# Mutations in a minibinder against a CENP-V/GFA domain

The target was the CENP-V/GFA domain-containing protein from Ferrimonas marina.

Target sequence: MLISCHCGRVRVRFPHWPKRLTHCNCSICRRYASLWGYFTYSSLEIDGQEHLQTYVWGDRQIAFCHCRHCGCVTHYRPEPDCPDGRAAVNFQMAESAQVADIPVRRFDGADSWRYLD

Starting minibinder: GERERFIREMRRLFNELWTFLIKEDDMSVDEVEDELESLMERLGKMSLPEAVKELERFLERYKEKKR

Predicted complex (target, then binder):
């Protein structure tokens, strides 16, 4: 399965559609308006990595990645590198029809650190 | 603040456990996500400091099984 940033320069291939997507309300996720699907980092194939910029903040455990040309947040990965670590793909990059039937769970990353629904 | 500190610790322990289950227990991503969602639901009924301690104990029990 393959999705891309808006300009098409960064392409993310993943092994399967996730069973659920996560909407997190923490400071950075709220600003990105992101919709996360989780994978092992090693299961992702990412083309156009030369077009990526990263942002690491807070506890510096994860790096958020975006296309420097169109600004699309594409994924985040473990920091430091950990192939078996948890990565997230931003499914806002998918067509609405592709994800329409995937349940979305709300996660309170800002305050209680628990699922709300 | 104090709340943010506990949230950072929860995230660190969660990610450590997630990786441990993938790597050491040979679980699929779907299995790990299901297991940890159930765990997080239980921990969400506690205060954050209590939840951190419980997650630490849970992680230690898993590590001890591998010895």
């Amino acid at each position: 399965m393959l999705i891309s940033c808006h300009c098409g320069r960064v392409r993310v291939r993943f092994p399967h559609w996730p069973k659920r997507l996560t909407h997190c309300n923490c400071s950075i996720c709220r600003r990105y308006a992101s919709l996360w699907g989780y994978f092992t980092y090693s299961s992702l194939e990412i083309d156009g990595q030369e077009h990526l910029q990263t942002y690491v903040w807070g506890d510096r455990q994860i790096a958020f990645c975006h296309c420097r040309h169109c600004g699309c947040v594409t994924h985040y990965r473990p920091e430091p590198d950990c192939p078996d670590g948890r990565a997230a793909v931003n499914f806002q990059m998918a067509e609405s029809a592709q994800v329409a039937d995937i349940p979305v769970r709300r996660f309170d990353g800002a305050d209680s650190w628990r699922y709300l629904d | 603040g104090e709340r943010e500190r506990f949230i950072r610790e929860m995230r660190r322990l969660f990610n450590e456990l997630w990786t441990f289950l993938i790597k050491e227990d040979d679980m699929s991503v779907d299995e790990v996500e299901d297991e940890l969602e159930s765990l997080m639901e239980r921990l969400g009924k506690m205060s954050l400091p209590e939840a951190v301690k419980e997650l630490e104990r849970f992680l230690e029990r898993y590590k001890e099984k591998k010895r």

All structures and binding outcomes described here were computed predictions, not laboratory measurements.

## Ile22Leu/Glu37Ile

Ile22Leu/Glu37Ile, in the binder's first and second helices respectively, scored far below the starting design, which remained the template for further mutation. Glu37 had formed salt bridges with target Arg20 and Arg105, whereas isoleucine could only rest against Arg20 and Tyr115. Leu22 scarcely reached target Thr40, and binder Trp18 lost contacts. Lost charge pairing was a plausible cause, but the two mutations' effects could not be separated.

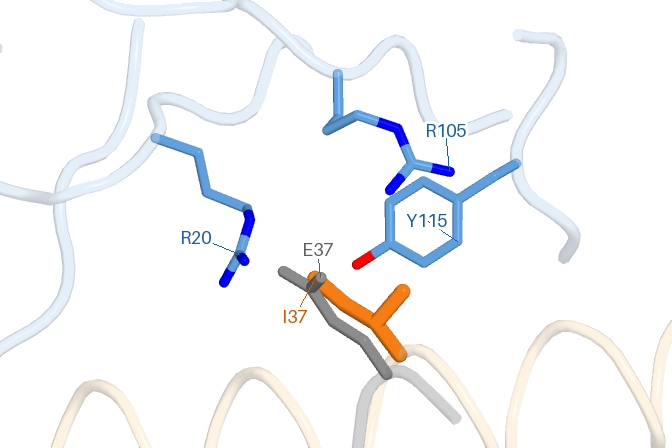
Glu37Ile is shown with the old side chain in gray, the new one in orange, and target Arg20, Arg105 and Tyr115 in blue. In every panel, a dashed line is a polar contact in that particular model; some don't hold up in repeat predictions, and the text doesn't count them.

## Gly44Arg

The loop mutation Gly44Arg scored level with the template and was not kept. Glycine had only grazed target Arg114, while arginine lay against it and made a backbone hydrogen bond. Repulsion between the two positive charges may have cancelled that gain.

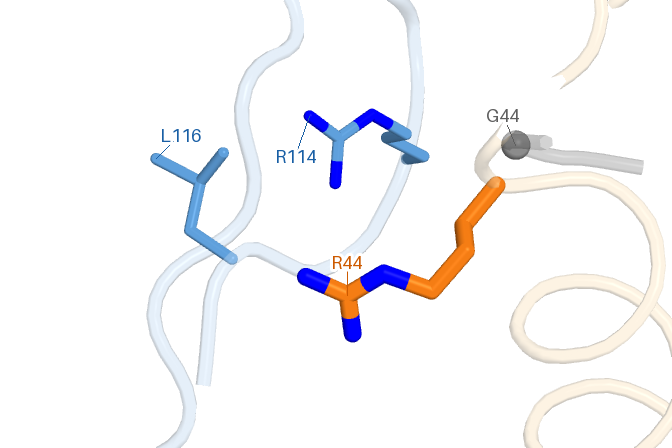
Gly44Arg is shown beside target Arg114 and Leu116.

## Phe14Met

Phe14Met, in the first helix, was expected to hurt binding. The phenyl ring had lain against target Arg86 and Trp113, but methionine only brushed Trp113. A flat aromatic face probably suited the neighboring guanidinium and indole groups better than a flexible chain did.

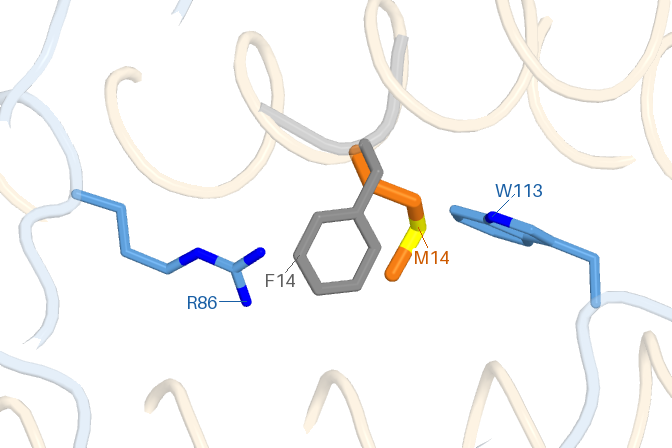
Phe14Met appears with target Arg86 and Trp113.

## Arg3Gln/Asp34Phe

Arg3Gln/Asp34Phe left predicted binding about the same, and the template stood. Near the binder's N-terminus, Gln3 replaced a salt bridge to target Asp111 with hydrogen bonds. In the second helix, Phe34 gave up bridges to target Lys19 and Arg20. Either these ion pairs contributed little, or one mutation offset the other.

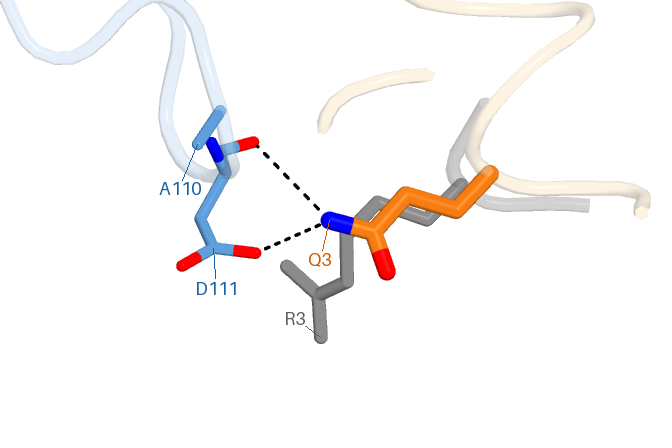
Arg3Gln is drawn with target Ala110 and Asp111.

## Ile22Tyr

By the model, Ile22Tyr made the design less likely to bind. Late in the first helix, tyrosine kept the contact with target Thr40 and added Asp84. However, binder Trp18 lost its packing against target Phe39, as did binder Glu37 against target Arg105, suggesting that the larger ring disturbed the wider fit.

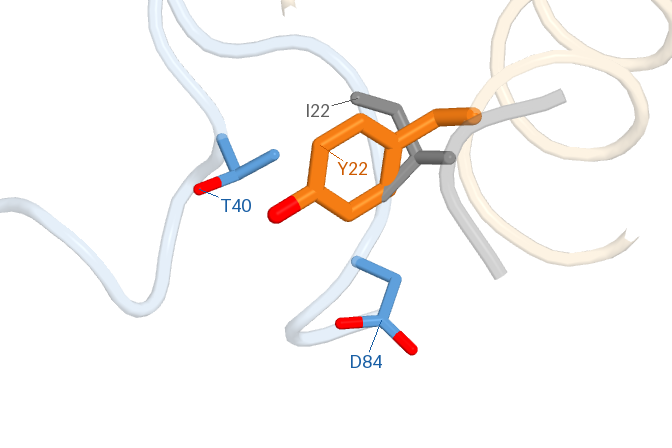
Ile22Tyr is shown with target Thr40 and Asp84.

## Ile22Met

Ile22Met scored far below the template. Methionine hardly reached target Thr40, against which isoleucine had rested. This position may have favored a compact, β-branched side chain, although so small a contact change did not explain the size of the drop.

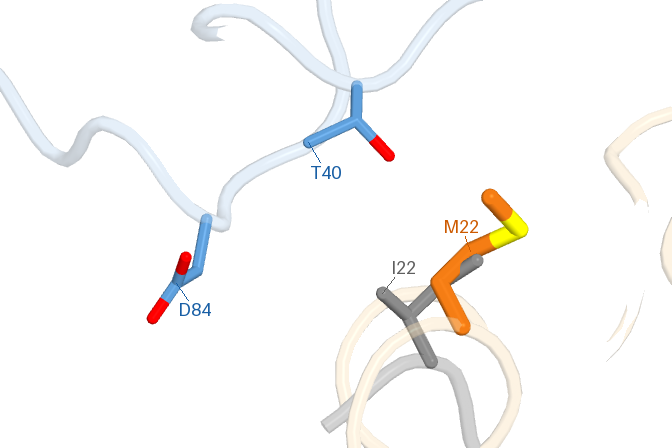
Ile22Met is shown with target Thr40 and Asp84.

## Arg3Lys/Arg8Asn

Arg3Lys/Arg8Asn, both in the first helix, was expected to help and became the new template. Lys3 preserved the salt bridge to target Asp111. Asn8 stayed against target Asp59 and added a backbone hydrogen bond to target Gln61. That bond was a possible source of the gain, but neither mutation was tested alone.

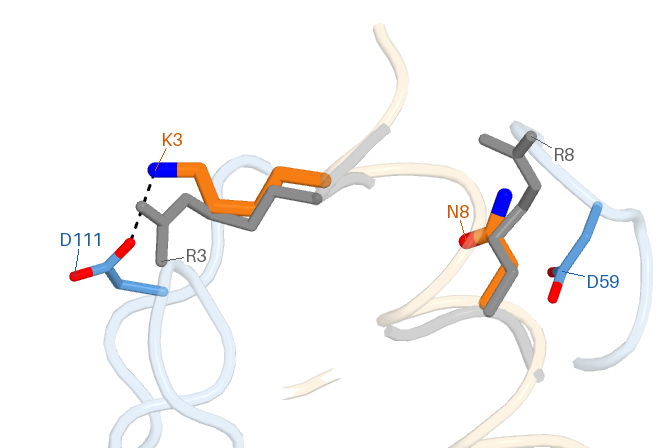
Arg3Lys/Arg8Asn appears with target Asp59 and Asp111.

## Asn15Asp

With Asn15Asp in the first helix, the design scored below the new template. Asparagine had only skimmed target Gln61 and Arg86, and aspartate formed a salt bridge with the latter. Meanwhile, binder Trp18 and Ile22 left target Thr40, and Trp18 met target Tyr38. The ion pair may not have repaid the cost of stripping water from a carboxylate.

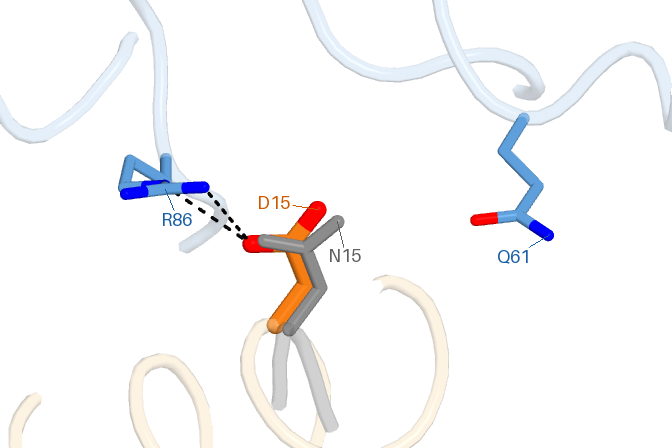
Asn15Asp is drawn with target Gln61 and Arg86.

## Leu48Val

Leu48Val, in the third helix, was expected to hurt. Leucine had lightly touched target Asp111, Ser112 and Trp113, while valine settled against Ser112. The contacts did not explain the decline, though valine's lower helix propensity may have contributed.

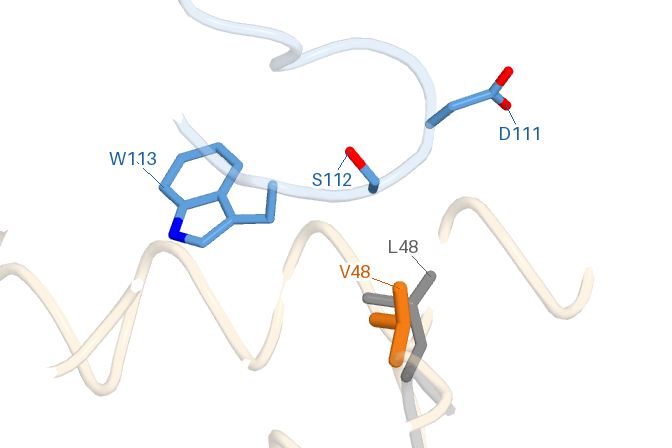
Leu48Val appears with target Asp111, Ser112 and Trp113.

## Lys45Asp

The loop mutation Lys45Asp scored above the template and was carried forward with Arg3Lys/Arg8Asn. Lysine had made no lasting target contact, and aspartate only grazed target Arg114, but reversing the charge near that arginine plausibly improved the electrostatics.

Farther away, binder Asn15 gained a hydrogen bond to target Arg86, while binder Trp18 met target Tyr38 and hydrogen-bonded to the backbone of target Asp84. In exchange, binder Trp18 and Ile22 left target Thr40, and binder Val29 left target Phe39.

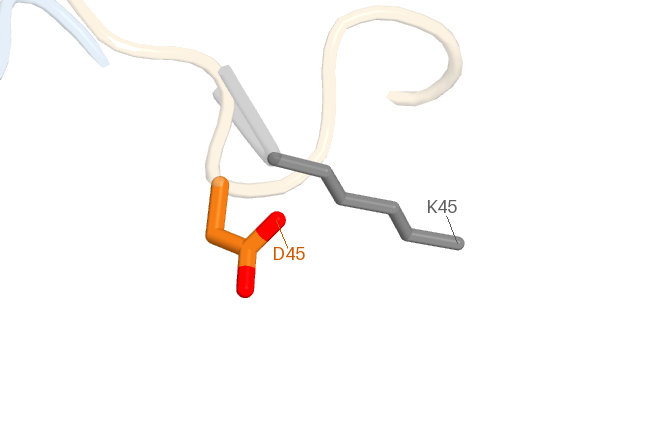
Lys45Asp is shown with no target residue near enough to be drawn.

## Trp18Thr

Trp18Thr, in the first helix, made binding far less likely, by the model. The indole had contacted target Tyr38, Phe39, Gly85 and Arg86 and hydrogen-bonded to the Asp84 backbone. Threonine kept only Arg86. Binder Asn8 and Arg11 also lost interactions around target Asp59, suggesting that a large ring here helped seat the whole helix.

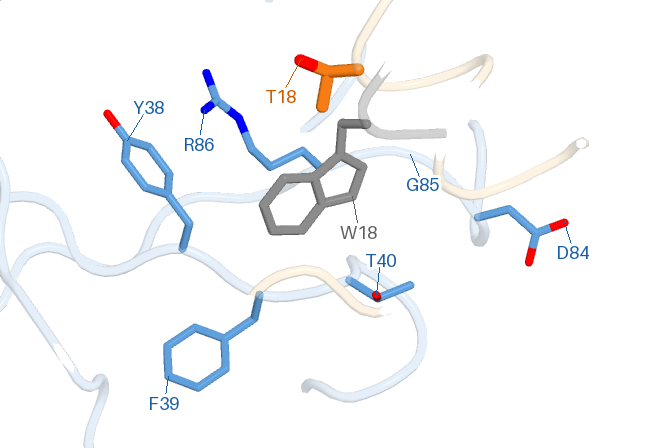
Trp18Thr is shown among target Tyr38, Phe39, Thr40, Asp84, Gly85 and Arg86.

## Asn15Asp/Gly44Arg

The combination Asn15Asp/Gly44Arg scored below the template. Asp15 turned a hydrogen bond with target Arg86 into a salt bridge, and Arg44 merely kept the backbone bond that glycine now made to target Arg114. Binder Arg11 lost its bridge to target Asp59, and binder Met40 and Leu43 parted from target Tyr115 and Arg114, respectively. These indirect losses may have decided the result.

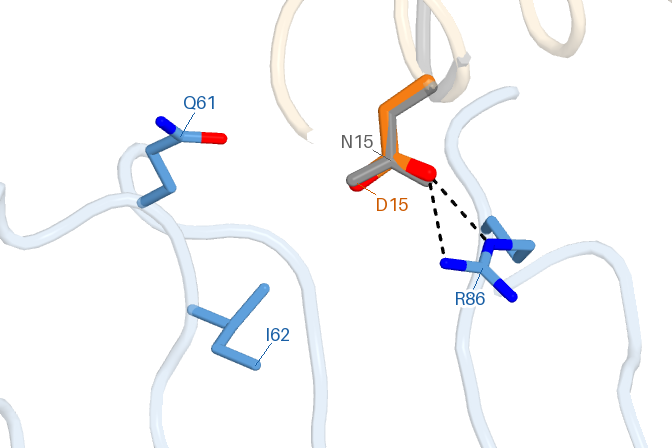
Asn15Asp appears with target Gln61, Ile62 and Arg86.

## Trp18Phe/Lys23Arg

Trp18Phe/Lys23Arg was expected neither to help nor to hurt, and was not adopted. Phenylalanine lacked the indole's hydrogen bond but lay against target Thr40, Gly85 and Arg86. Late in the same helix, Arg23 added a salt bridge to target Asp84. A smaller aromatic ring thus seemed tolerable, though the new bridge could have masked a cost.

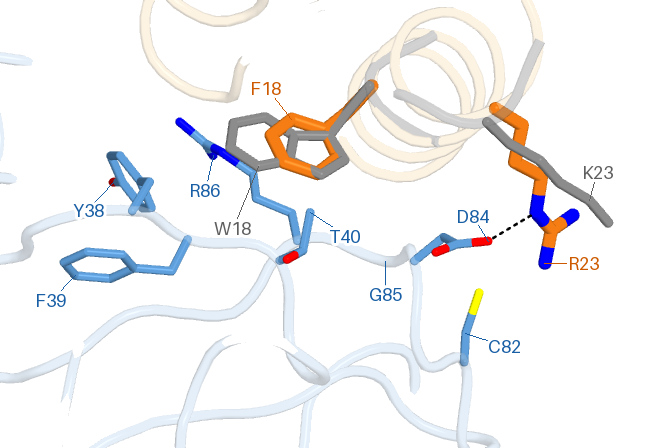
Trp18Phe/Lys23Arg is drawn with target Tyr38, Phe39, Thr40, Cys82, Asp84, Gly85 and Arg86.

## Asn15Asp/Thr19Ile

Asn15Asp/Thr19Ile scored about even with the template, which was retained. Asp15 again paired with target Arg86. One helical turn along, Ile19 extended threonine's contact with target Asp84 to Cys82 and Gly85, while binder Arg11 slipped off target Gln61. The broader local contact brought no net predicted benefit.

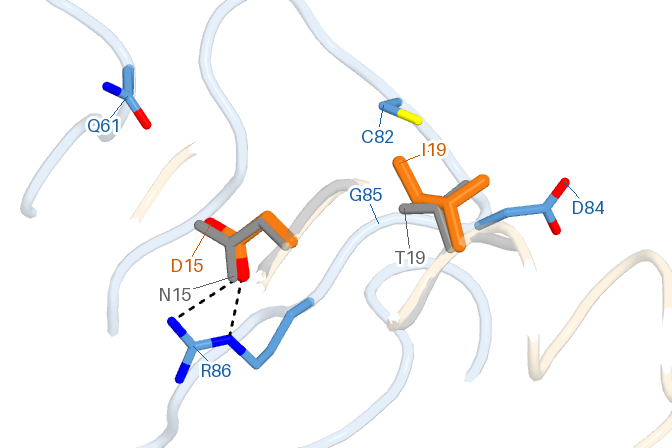
Asn15Asp/Thr19Ile is shown with target Gln61, Cys82, Asp84, Gly85 and Arg86.

## Arg11Val/Leu48Met

Arg11Val/Leu48Met was expected to hurt severely. In the first helix, Val11 still touched target Ile62 and Trp113 but lost arginine's contact with Gln61 and salt bridge to Asp59. Met48 met target Trp113 in place of Ser112, and binder Ile7, Arg12 and Phe14 all lost contacts. Arginine's reach and charge probably mattered, although Met48 may have shared responsibility.

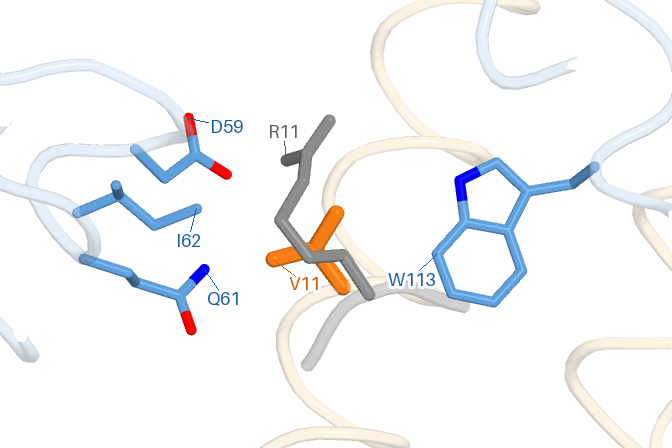
Arg11Val appears with target Asp59, Gln61, Ile62 and Trp113.

## Leu43His

Leu43His, at the end of the second helix, scored far below the template. Leucine had rested against target Arg114, whereas histidine only brushed Trp113. Binder Met40 also lost target Trp113, and binder Met46 lost its backbone hydrogen bond to Arg114. A polar ring was probably a poor substitute for aliphatic packing that supported the adjoining loop.

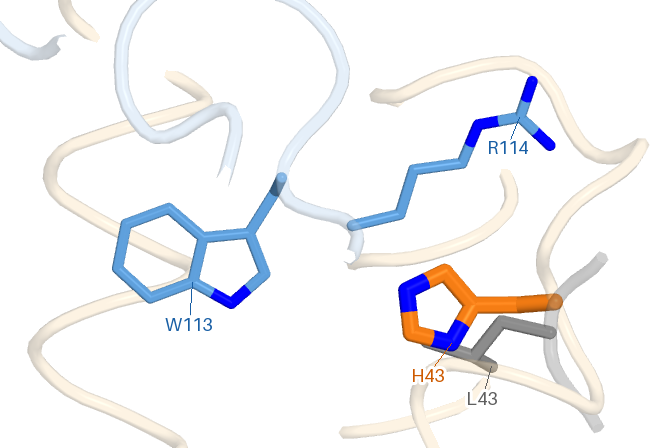
Leu43His is drawn with target Trp113 and Arg114.

## Lys23Arg/Leu43Glu

The Lys23Arg/Leu43Glu design was less likely to bind, by the model. Arg23 formed a salt bridge with target Asp84, but Glu43 scarcely touched target Arg114 despite their opposite charges. Taken with the histidine result, this pointed to the loss of leucine's nonpolar packing as the likelier cause.

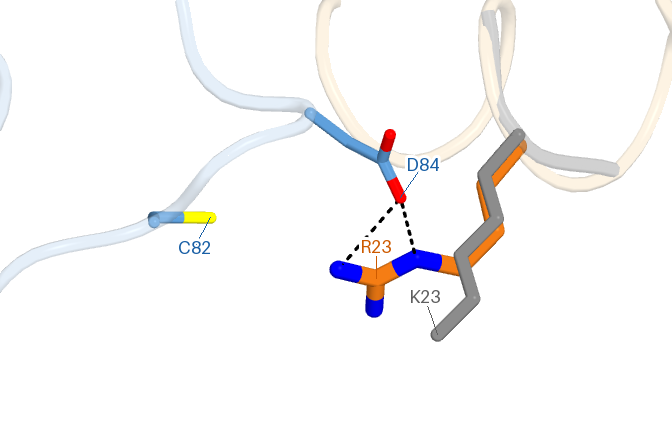
Lys23Arg is shown with target Cys82 and Asp84.

## Asn15Asp in the Lys45Asp background

Tried alone on the template that now carried Asp45, Asn15Asp scored about the same and was not kept. A salt bridge to target Arg86 replaced the hydrogen bond, apparently an even trade. This suggested that the decline with Asn15Asp/Gly44Arg had come from Arg44 or from the combination.

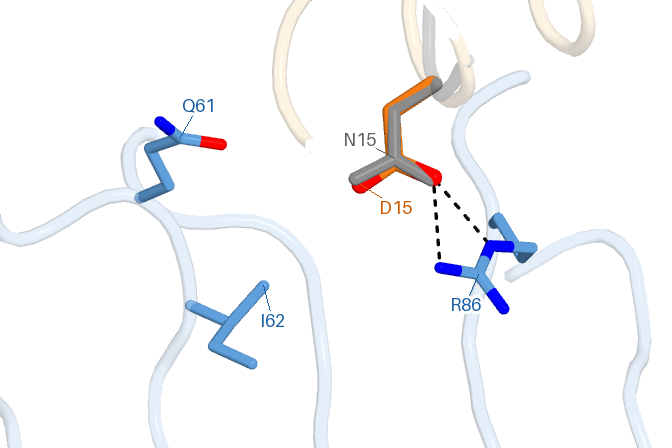
Asn15Asp is shown beside target Gln61, Ile62 and Arg86.

## Ser47Glu

The loop mutation Ser47Glu made no clear difference to predicted binding and was set aside. Serine had grazed target Arg114, and glutamate found no stable partner. Contacts around binder Trp18 shifted back toward target Thr40. Adding negative charge to this loop was evidently not sufficient for a gain.

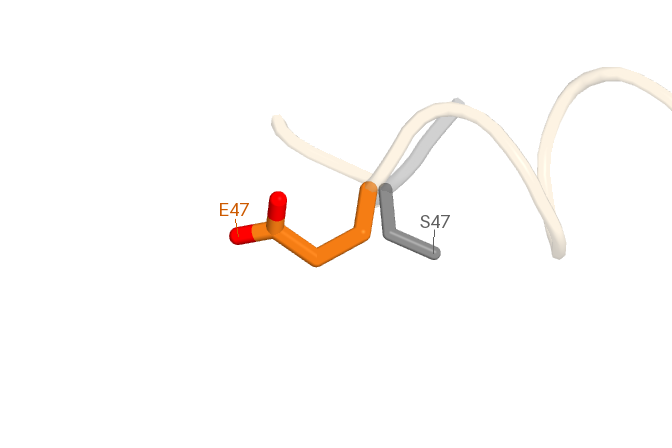
Ser47Glu appears with no target residue close enough to be drawn.

## Arg3Lys/Arg8Asn/Lys45Asp

The best design overall carried Arg3Lys/Arg8Asn/Lys45Asp. It scored far above the starting minibinder, and its interface was predicted with confidence.

Final sequence: GEKERFINEMRRLFNELWTFLIKEDDMSVDEVEDELESLMERLGDMSLPEAVKELERFLERYKEKKR

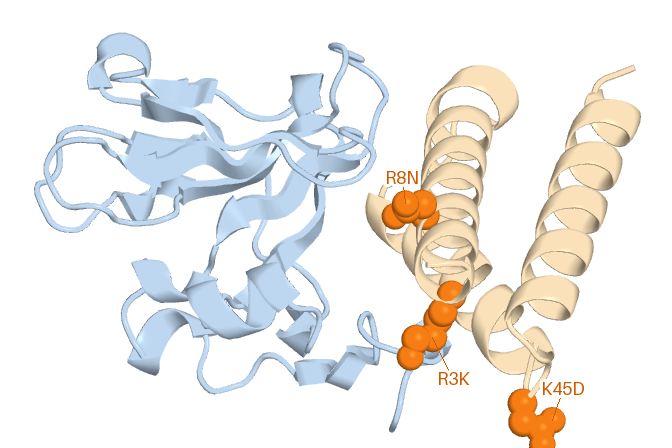
The final complex is shown with the target in pale blue, the binder in pale orange, and the Arg3Lys/Arg8Asn/Lys45Asp side chains as orange spheres.

## What the target asked of a binder

The predictions favored a first helix with aromatic side chains at binder positions 14 and 18, the former against target Arg86 and Trp113, the latter among target Tyr38, Phe39, Gly85 and Arg86. Binder Ile7, Met10 and Met40 added nonpolar cover for Trp113. Isoleucine was preferred at binder position 22, and leucine at 43, against target Arg114.

Around this core, the predictions favored complementary charges: binder Arg11 with target Asp59, and binder Glu37 with target Arg20 and Arg105, though both were probed only in double mutants. The gains came from binder Lys3 and Asn8 together, facing target Asp111, Asp59 and Gln61, and from aspartate in place of lysine at binder position 45.

The changes to avoid, by the model, were removing the ring at binder position 14 or 18, placing tyrosine or methionine at 22, making 43 polar, and shortening 48 to valine. Designs that added a salt bridge from position 15 or 23 never scored above their templates, so an extra ion pair was not in itself a reason to expect tighter binding.